Engineer: The target is a putative addiction module antidote protein from Salmonella enterica: METKGHGIPDYLNSEEEMIAHLNETLNDSDPASFLVALGDIAASRNINQISEITRIPVDELNVIFSGRSDPLFFDVLNITKALGLNLHF

The starting design is an 82-residue minibinder: SKAEQFRRSNRSLLRLSDQLVERFGELAGLSPRETRRLRRRVRRRIRRVFRESVRSVALAVAYFQIVKDLGEELARRLAAAQ

This is the structural model for those sequences.
């Protein structure tokens, strides 16, 4: 029996919904929103583990996920990979 | 410097996008001429982002947009071939 989602608060926690939101930020071509959406997914995971895998300090990850920094292209790729988001075919 | 990092990110994006186009061409059965045409179109899209932005994250967004767009096109082609 699938989870019905009855009584779920307005703040949905589904990983599927977070990933759908991430994809919407791609449609909007909004880099800051894209980074914030990555941060939402990272918050549902283990930030220390992401830091270890990417070799990016936790405090720098938090700045990246605020949308205020300009991370290197490969840092963004490595973050998406560490989150299990294989955004390719 | 940030300018150097941005240029390095652009070169990396171009390299990855060429690989993505080759993969798409293989999966969609494109001729070599069709693949070259697609590569030019994708490179032009990337150059536009590079001209309009100084942020490396914009290049990452452009890459993932291209992945998404090509993935949807591939799915349409495979479905039409059924």
């Amino acid at each position: 029996m699938e989870t019905k989602g009855h009584g779920i608060p307005d703040y949905l926690n589904s990983e599927e919904e977070m990933i759908a939101h991430l994809n919407e930020t791609l449609n909007d071509s909004d880099p800051a929103s894209f980074l914030v959406a990555l941060g939402d997914i990272a918050a549902s995971r283990n930030i220390n583990q992401i830091s270890e895998i990417t070799r990016i300090p936790v405090d720098e990850l938090n700045v990246i996920f605020s949308g205020r920094s300009d991370p290197l292209f490969f840092d963004v790729l490595n973050i998406t990979k560490a989150l299990g988001l294989n955004l390719h075919f | 410097s940030k300018a150097e990092q941005f240029r390095r990110s652009n070169r990396s994006l171009l390299r990855l996008s060429d690989q993505l186009v080759e993969r798409f061409g293989e999966l969609a059965g494109l001729s070599p001429r069709e693949t070259r045409r697609l590569r030019r179109r994708v490179r032009r899209r990337i150059r536009r982002v590079f001209r309009e932005s100084v942020r490396s994250v914009a290049l990452a967004v452009a890459y993932f947009q291209i992945v998404k767009d090509l993935g949807e096109e591939l799915a349409r082609r495979l479905a039409a071939a059924q």

How does it sit?

Analyst: The structures and binding effects here are all computed, with nothing measured in an assay. The binder's first helix lies against the target's Leu72, Phe73 and Phe89. Its third helix covers a hydrophobic surface including target Leu26, Pro31, Phe34, Leu77 and Leu87, with hydrogen bonds to Asn27, Ser29 and Asp70 nearby.

Engineer: In which direction does isoleucine in place of Val57 push binding?

Analyst: Nowhere much; predicted binding stays put. This third-helix residue keeps its contacts with target Pro31, Leu35 and Asp70 and adds Phe34, while binder Tyr63 loses target Leu77. The gain and loss may cancel. The start remains the working design, our reference until something beats it.

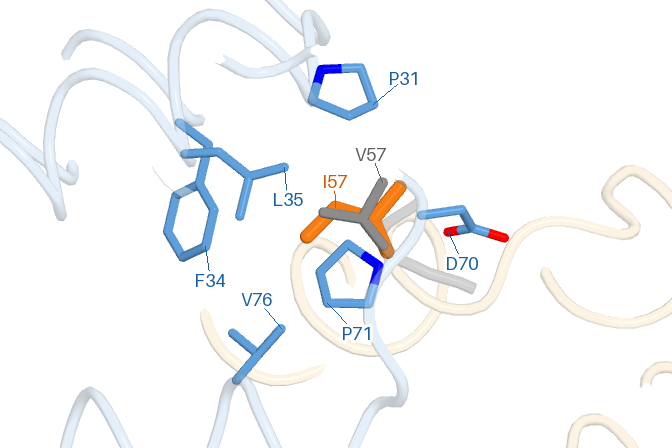
Isoleucine in place of Val57 near target Pro31, Phe34 and Leu35, with the old side chain gray, the new one orange and target residues blue. Throughout, dashed lines are the polar contacts of just the one model drawn; the discussion ignores those that don't recur across predictions.

Engineer: Good or bad for binding: lysine in place of Ser56, with glutamate in place of Val67?

Analyst: Very bad, by prediction. In the third helix, Ser56 meets target Asp70 and Leu72, and Val67 rests against Leu87 and His88. The variant has no reliable placement. Charges beside those leucines may be costly, but neither mutation is isolated.

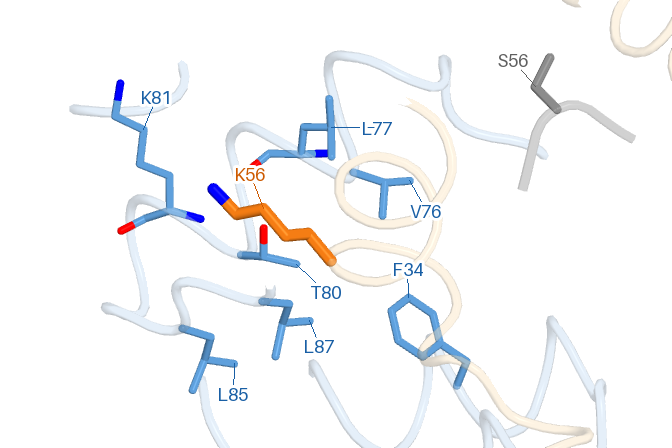
Lysine in place of Ser56, overlaid on the earlier pose, with target Phe34, Val76 and Leu77.

Engineer: Is lysine in place of Arg55 something I'd regret ordering?

Analyst: Not really; expected binding is about unchanged. This loop residue still touches target Asp70 but loses its hydrogen bond to the Ser69 backbone, suggesting that bond matters little. Binder Tyr63 again loses target Leu77.

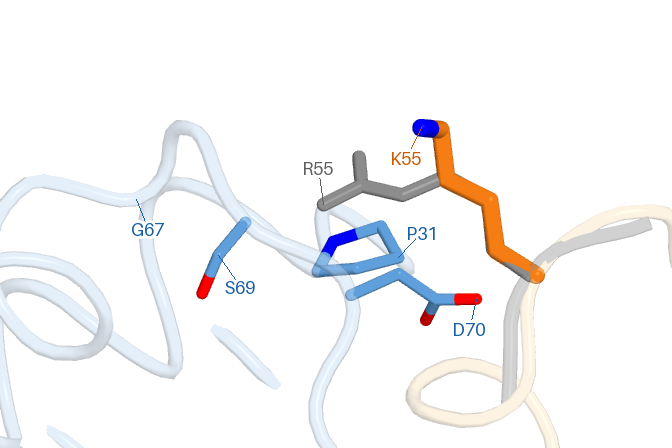
Lysine in place of Arg55, near target Ser69 and Asp70.

Engineer: Claim: isoleucine in place of Ala58 beats the working design. Agree or disagree?

Analyst: Disagree; it is predicted to bind far worse. Ala58, in the third helix, only grazes target Pro31, and the variant cannot be positioned with confidence. A branched side chain may not fit there.

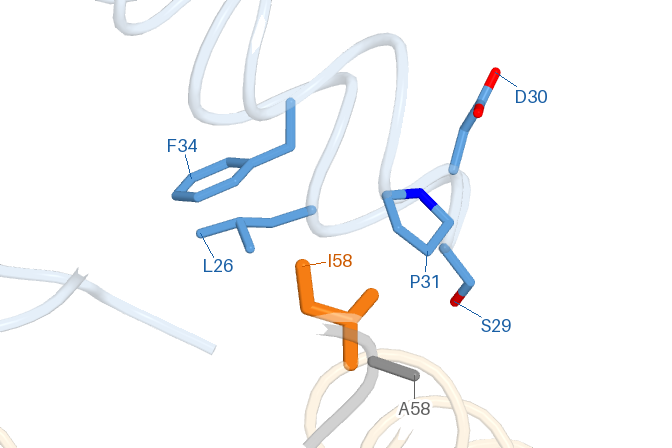
Isoleucine in place of Ala58, with target Ser29, Asp30 and Pro31.

Engineer: Which binds more tightly, the variant with serine in place of Phe24 or the working design?

Analyst: The working design, by a wide predicted margin. Phe24, in the first helix, lies against target Phe89. Serine yields no dependable pose, probably because a small polar group cannot replace that ring packing.

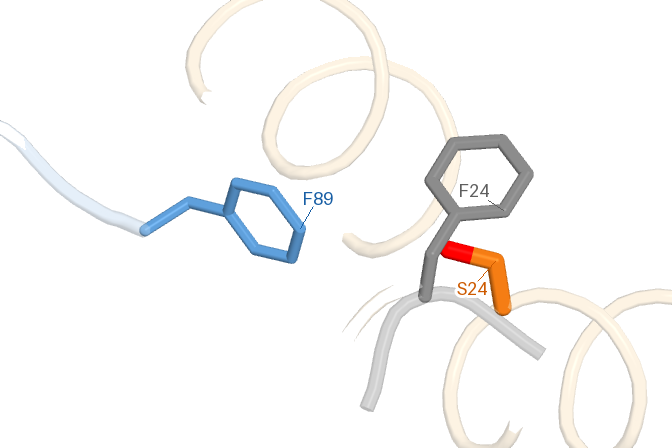
Serine in place of Phe24, overlaid on the earlier pose beside target Phe89.

Engineer: Which way does binding go with glutamate in place of Leu20 and serine in place of Leu74?

Analyst: Sharply downward, as modelled. These leucines reach target Phe89 from the first and third helices, and without them the binding arrangement is uncertain. Polar replacements plausibly spoil the ring's greasy surroundings, though their separate effects are unknown.

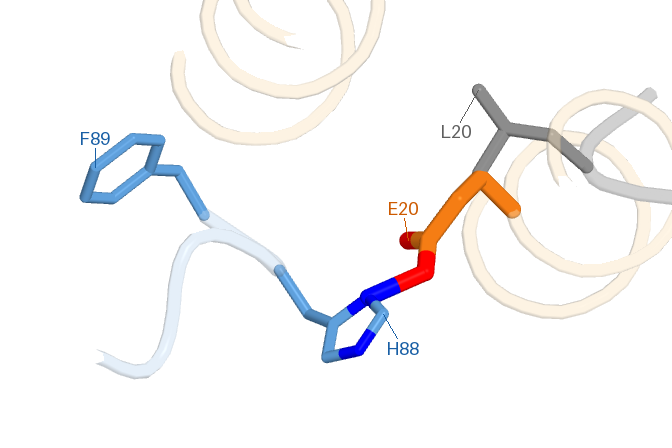
Glutamate in place of Leu20, with target His88 and Phe89.

Engineer: Good or bad for binding: alanine in place of Leu13?

Analyst: Good, the prediction says. Both side chains touch target Phe73 from the first helix, so that contact alone doesn't explain the gain. Perhaps alanine gives the ring more room. This becomes the working design.

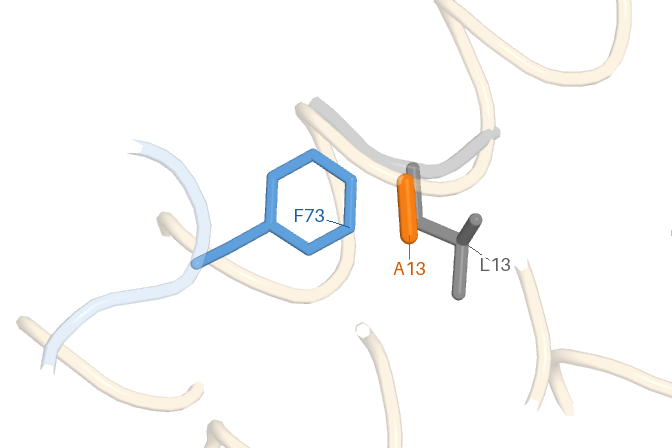
Alanine in place of Leu13, beside target Phe73.

Engineer: Would I regret ordering phenylalanine in place of Arg23 together with isoleucine in place of Val57?

Analyst: Probably; computed binding gets much worse. Arg23 leans on target Phe89, and Val57 now packs against target Pro31, Leu35 and Pro71. No convincing pose emerges. Ile57 is tolerated in the starting design, which casts suspicion on Phe23, but the combination or the changed background could be responsible.

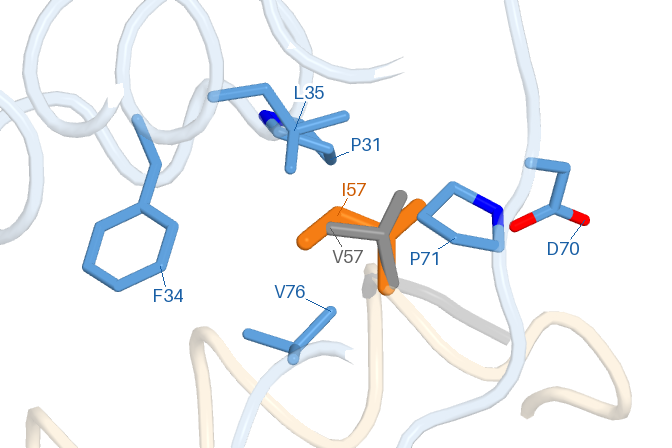
Isoleucine in place of Val57, with target Pro31, Leu35 and Pro71.

Engineer: Claim: phenylalanine in place of Ser9 makes a better binder. Agree?

Analyst: Disagree; predicted binding is far worse. Ser9, in the first helix, touches target Phe73 and now hydrogen-bonds to its backbone. A phenylalanine side chain cannot make that bond and may crowd the site, which would fit the variant's uncertain placement.

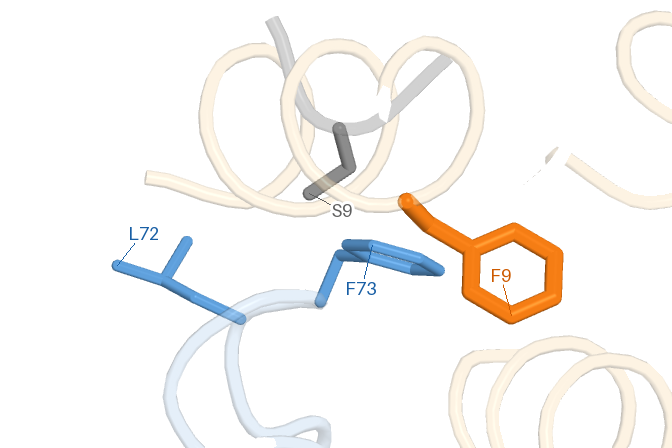
Phenylalanine in place of Ser9, overlaid on the earlier pose near target Leu72 and Phe73.

Engineer: Compare aspartate in place of Ser9 with the working design: which binds more tightly?

Analyst: The aspartate variant, by prediction. It keeps both the packing and the backbone hydrogen bond with target Phe73. That residue begins a helix, where free backbone NH groups often welcome a negative charge, so aspartate may be the better partner. Asp9 joins Ala13 in the working design.

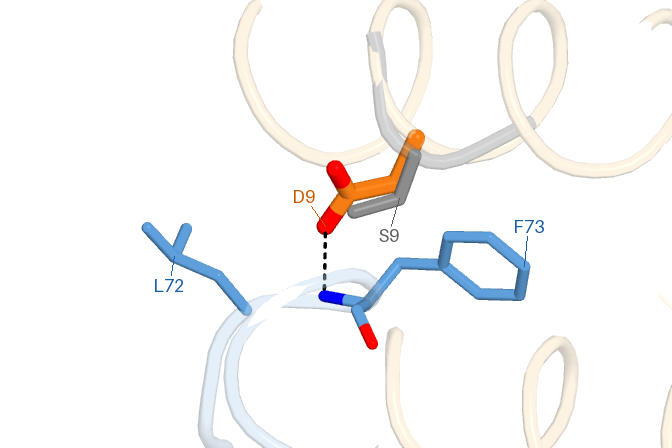
Aspartate in place of Ser9, near target Leu72 and Phe73.

Engineer: Where do valine in place of Asp9 and tyrosine in place of Gln65 push binding?

Analyst: Far downward, in the model. Asp9 bonds to the target's Phe73 backbone, and third-helix Gln65 to its Leu26 backbone and Ser29. The variant lacks a trustworthy pose. Lost hydrogen bonds at either site could explain that.

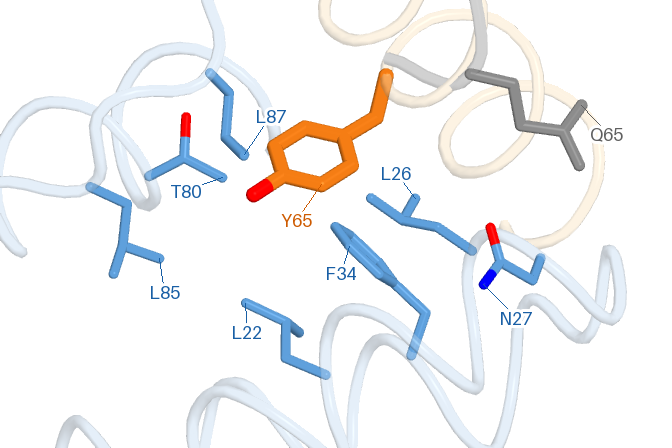
Tyrosine in place of Gln65, overlaid on the earlier pose with target Leu26, Asn27 and Phe34.

Engineer: Good or bad: valine in place of Phe6, plus isoleucine in place of Phe64?

Analyst: Good; predicted binding improves. Ile64, in the third helix, keeps the ring's contacts with target Leu26, Phe34, Leu77, Thr80 and Leu87. In the first helix, Phe6 has no steady contact, whereas Val6 brushes target Asp70. Binder Lys2 gains packing and a backbone hydrogen bond with Asp70, binder Leu59 reaches target Phe73, and binder Val67 loses target His88. Smaller side chains may let the helices settle closer, but neither mutation can be credited alone. Both carry forward.

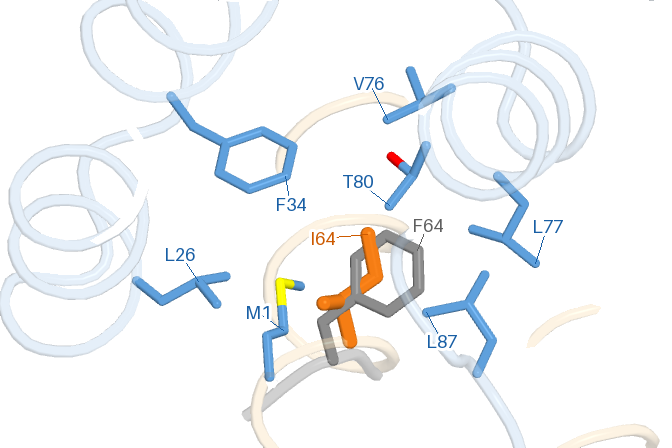
Isoleucine in place of Phe64, among target Leu26, Phe34, Leu77, Thr80 and Leu87.

Engineer: Is phenylalanine in place of Val61 an order I'd regret?

Analyst: Not really; expected binding is about the same. This third-helix position keeps target Pro31 and Phe34 and adds Thr25, Leu26, Ser29 and Asp30, while binder Lys68 gains target Leu26. Broader contact brings no evident benefit, so Val61 stays.

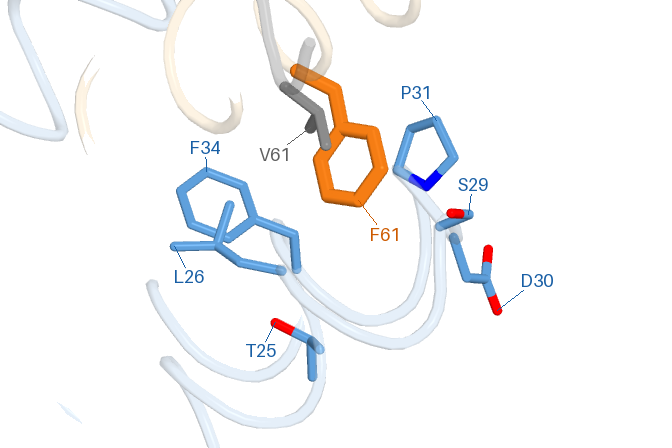
Phenylalanine in place of Val61, near target Leu26, Pro31 and Phe34.

Engineer: Claim: alanine in place of Ser12 improves on the working design. Agree or disagree?

Analyst: Disagree; they are predicted to be about equal. Either residue touches target Phe73 and Phe74 from the first helix, so the hydroxyl seems dispensable. Ser12 stays.

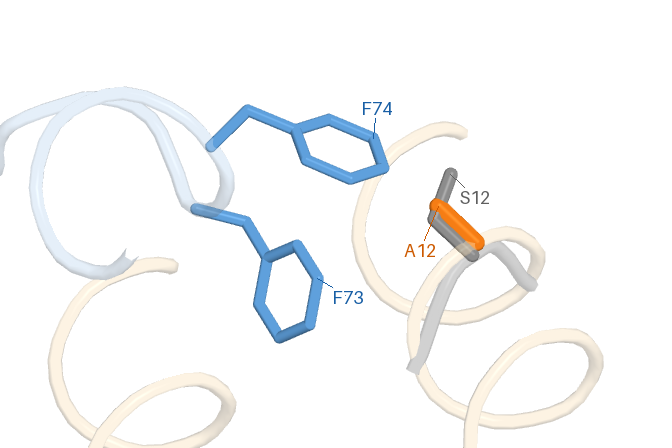
Alanine in place of Ser12, beside target Phe73 and Phe74.

Engineer: Which binds more tightly, the variant with leucine in place of Ala58 or the working design?

Analyst: The working design, as computed. Leucine makes fuller contact with target Pro31 than alanine does, but binder Val61 loses that proline and binder Lys68 loses its hydrogen bond to target Asn27. As with isoleucine, though less severely, bulk here seems to disturb the fit.

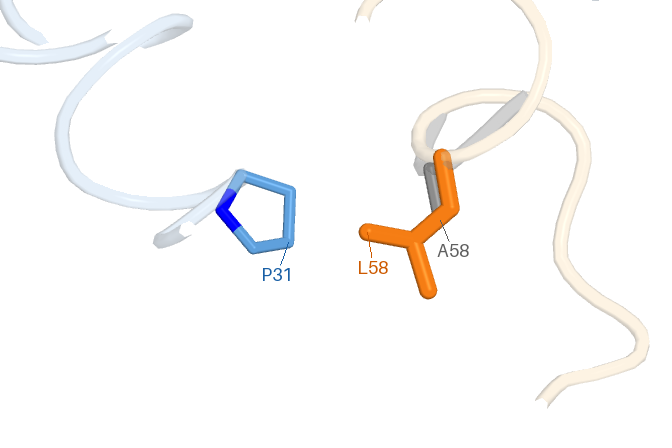
Leucine in place of Ala58, beside target Pro31.

Engineer: In which direction does isoleucine in place of Gly71 push binding?

Analyst: Steeply downward, by prediction. Gly71, in the third helix, scarcely meets target Phe89. Isoleucine presses against that ring and the pose shifts, suggesting that glycine leaves space the target needs.

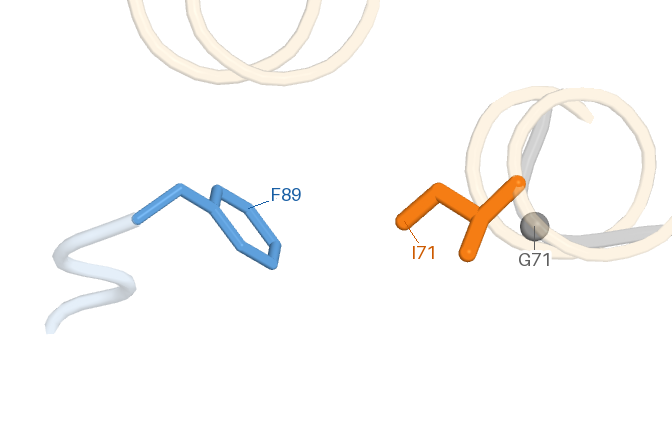
Isoleucine in place of Gly71 near target Phe89, with the old binder laid onto the new pose.

Engineer: Good or bad for binding: glycine in place of Arg23?

Analyst: Neither, in the model. The first helix loses this contact with target Phe89, and binder Lys68 loses its bond to target Asn27. Neither appears essential, but the working design stands.

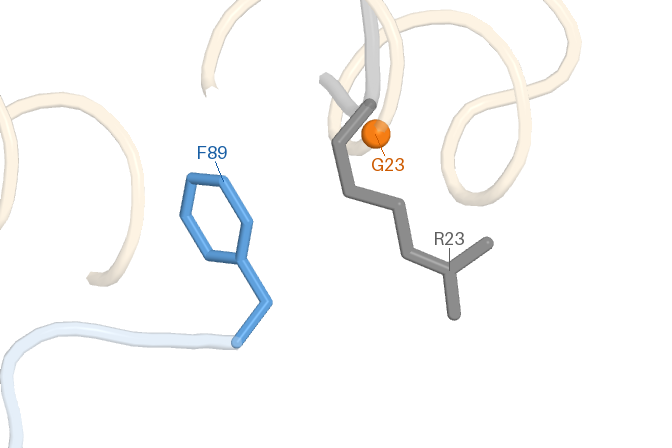
Glycine in place of Arg23, with target Phe89.

Engineer: Would I regret ordering aspartate in place of Ala60?

Analyst: Probably; predicted binding is far worse. Ala60 tucks against target Phe73 and Val76 from the third helix. The variant has no credible placement, likely because burying a charge between those hydrophobic residues is costly.

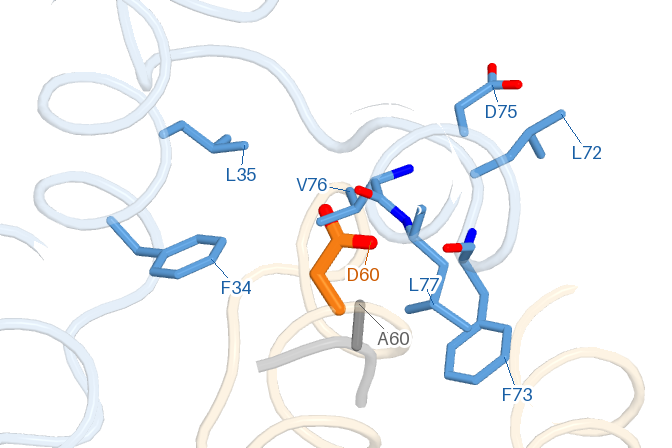
Aspartate in place of Ala60, overlaid on the earlier pose near target Phe73 and Val76.

Engineer: Claim: alanine in place of Arg76 gives a better binder. Agree or disagree?

Analyst: Disagree; modelled binding is about equal. Neither residue at this third-helix position contacts the target steadily. Binder Lys68 loses its bond to target Asn27, at no apparent cost.

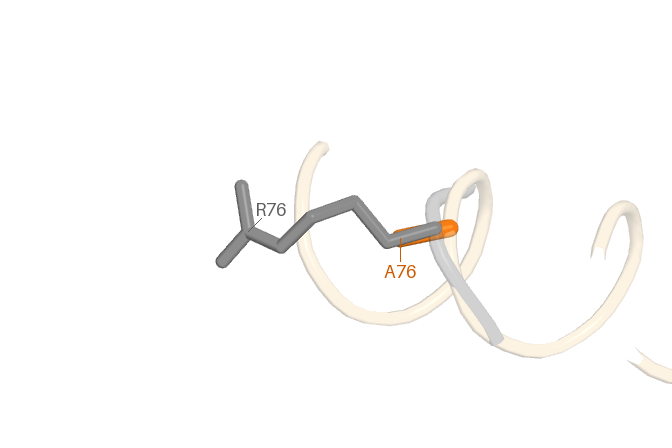
Alanine in place of binder Arg76, with no target residue close enough to draw.

Engineer: Which design comes out best overall?

Analyst: The one carrying Val6, Asp9, Ala13 and Ile64, predicted to bind far better than the start and with a confidently modelled interface: SKAEQVRRDNRSALRLSDQLVERFGELAGLSPRETRRLRRRVRRRIRRVFRESVRSVALAVAYIQIVKDLGEELARRLAAAQ

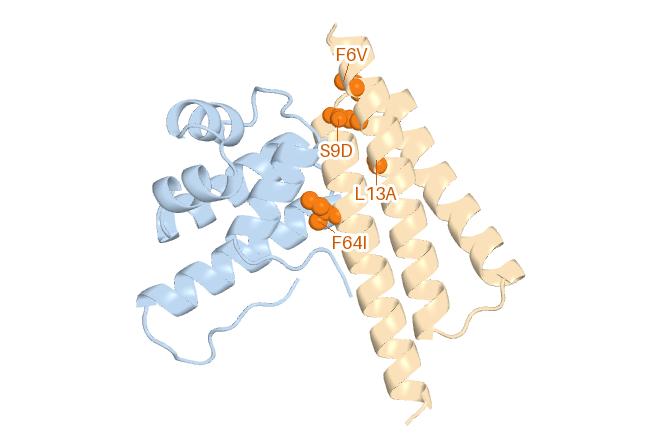
The final complex, with the target pale blue, the binder pale orange and side chains that differ from the start as orange spheres.

Engineer: What does this target want from a binder?

Analyst: The predictions favor hydrophobic packing that leaves room for the target's rings. Around target Phe73, that means alanine at binder positions 13 and 60, and aspartate at 9 to meet the backbone. Around target Phe89, they favor keeping binder Phe24, the Leu20 and Leu74 pair, and tiny Gly71.

Across the target's Leu26, Pro31 and Phe34 surface, moderate hydrophobic side chains at binder positions 57, 61 and 64 suffice, with alanine at 58. Binder Lys2 adds a salt bridge to target Asp70, and binder Gln65 hydrogen-bonds to target Leu26 and Ser29, though their individual worth is untested.

The predictions argue against bulk at binder positions 9, 58 and 71, charge at 60, and polar replacements for the hydrophobic residues around target Phe89. Extra contacts alone don't ensure better predicted binding.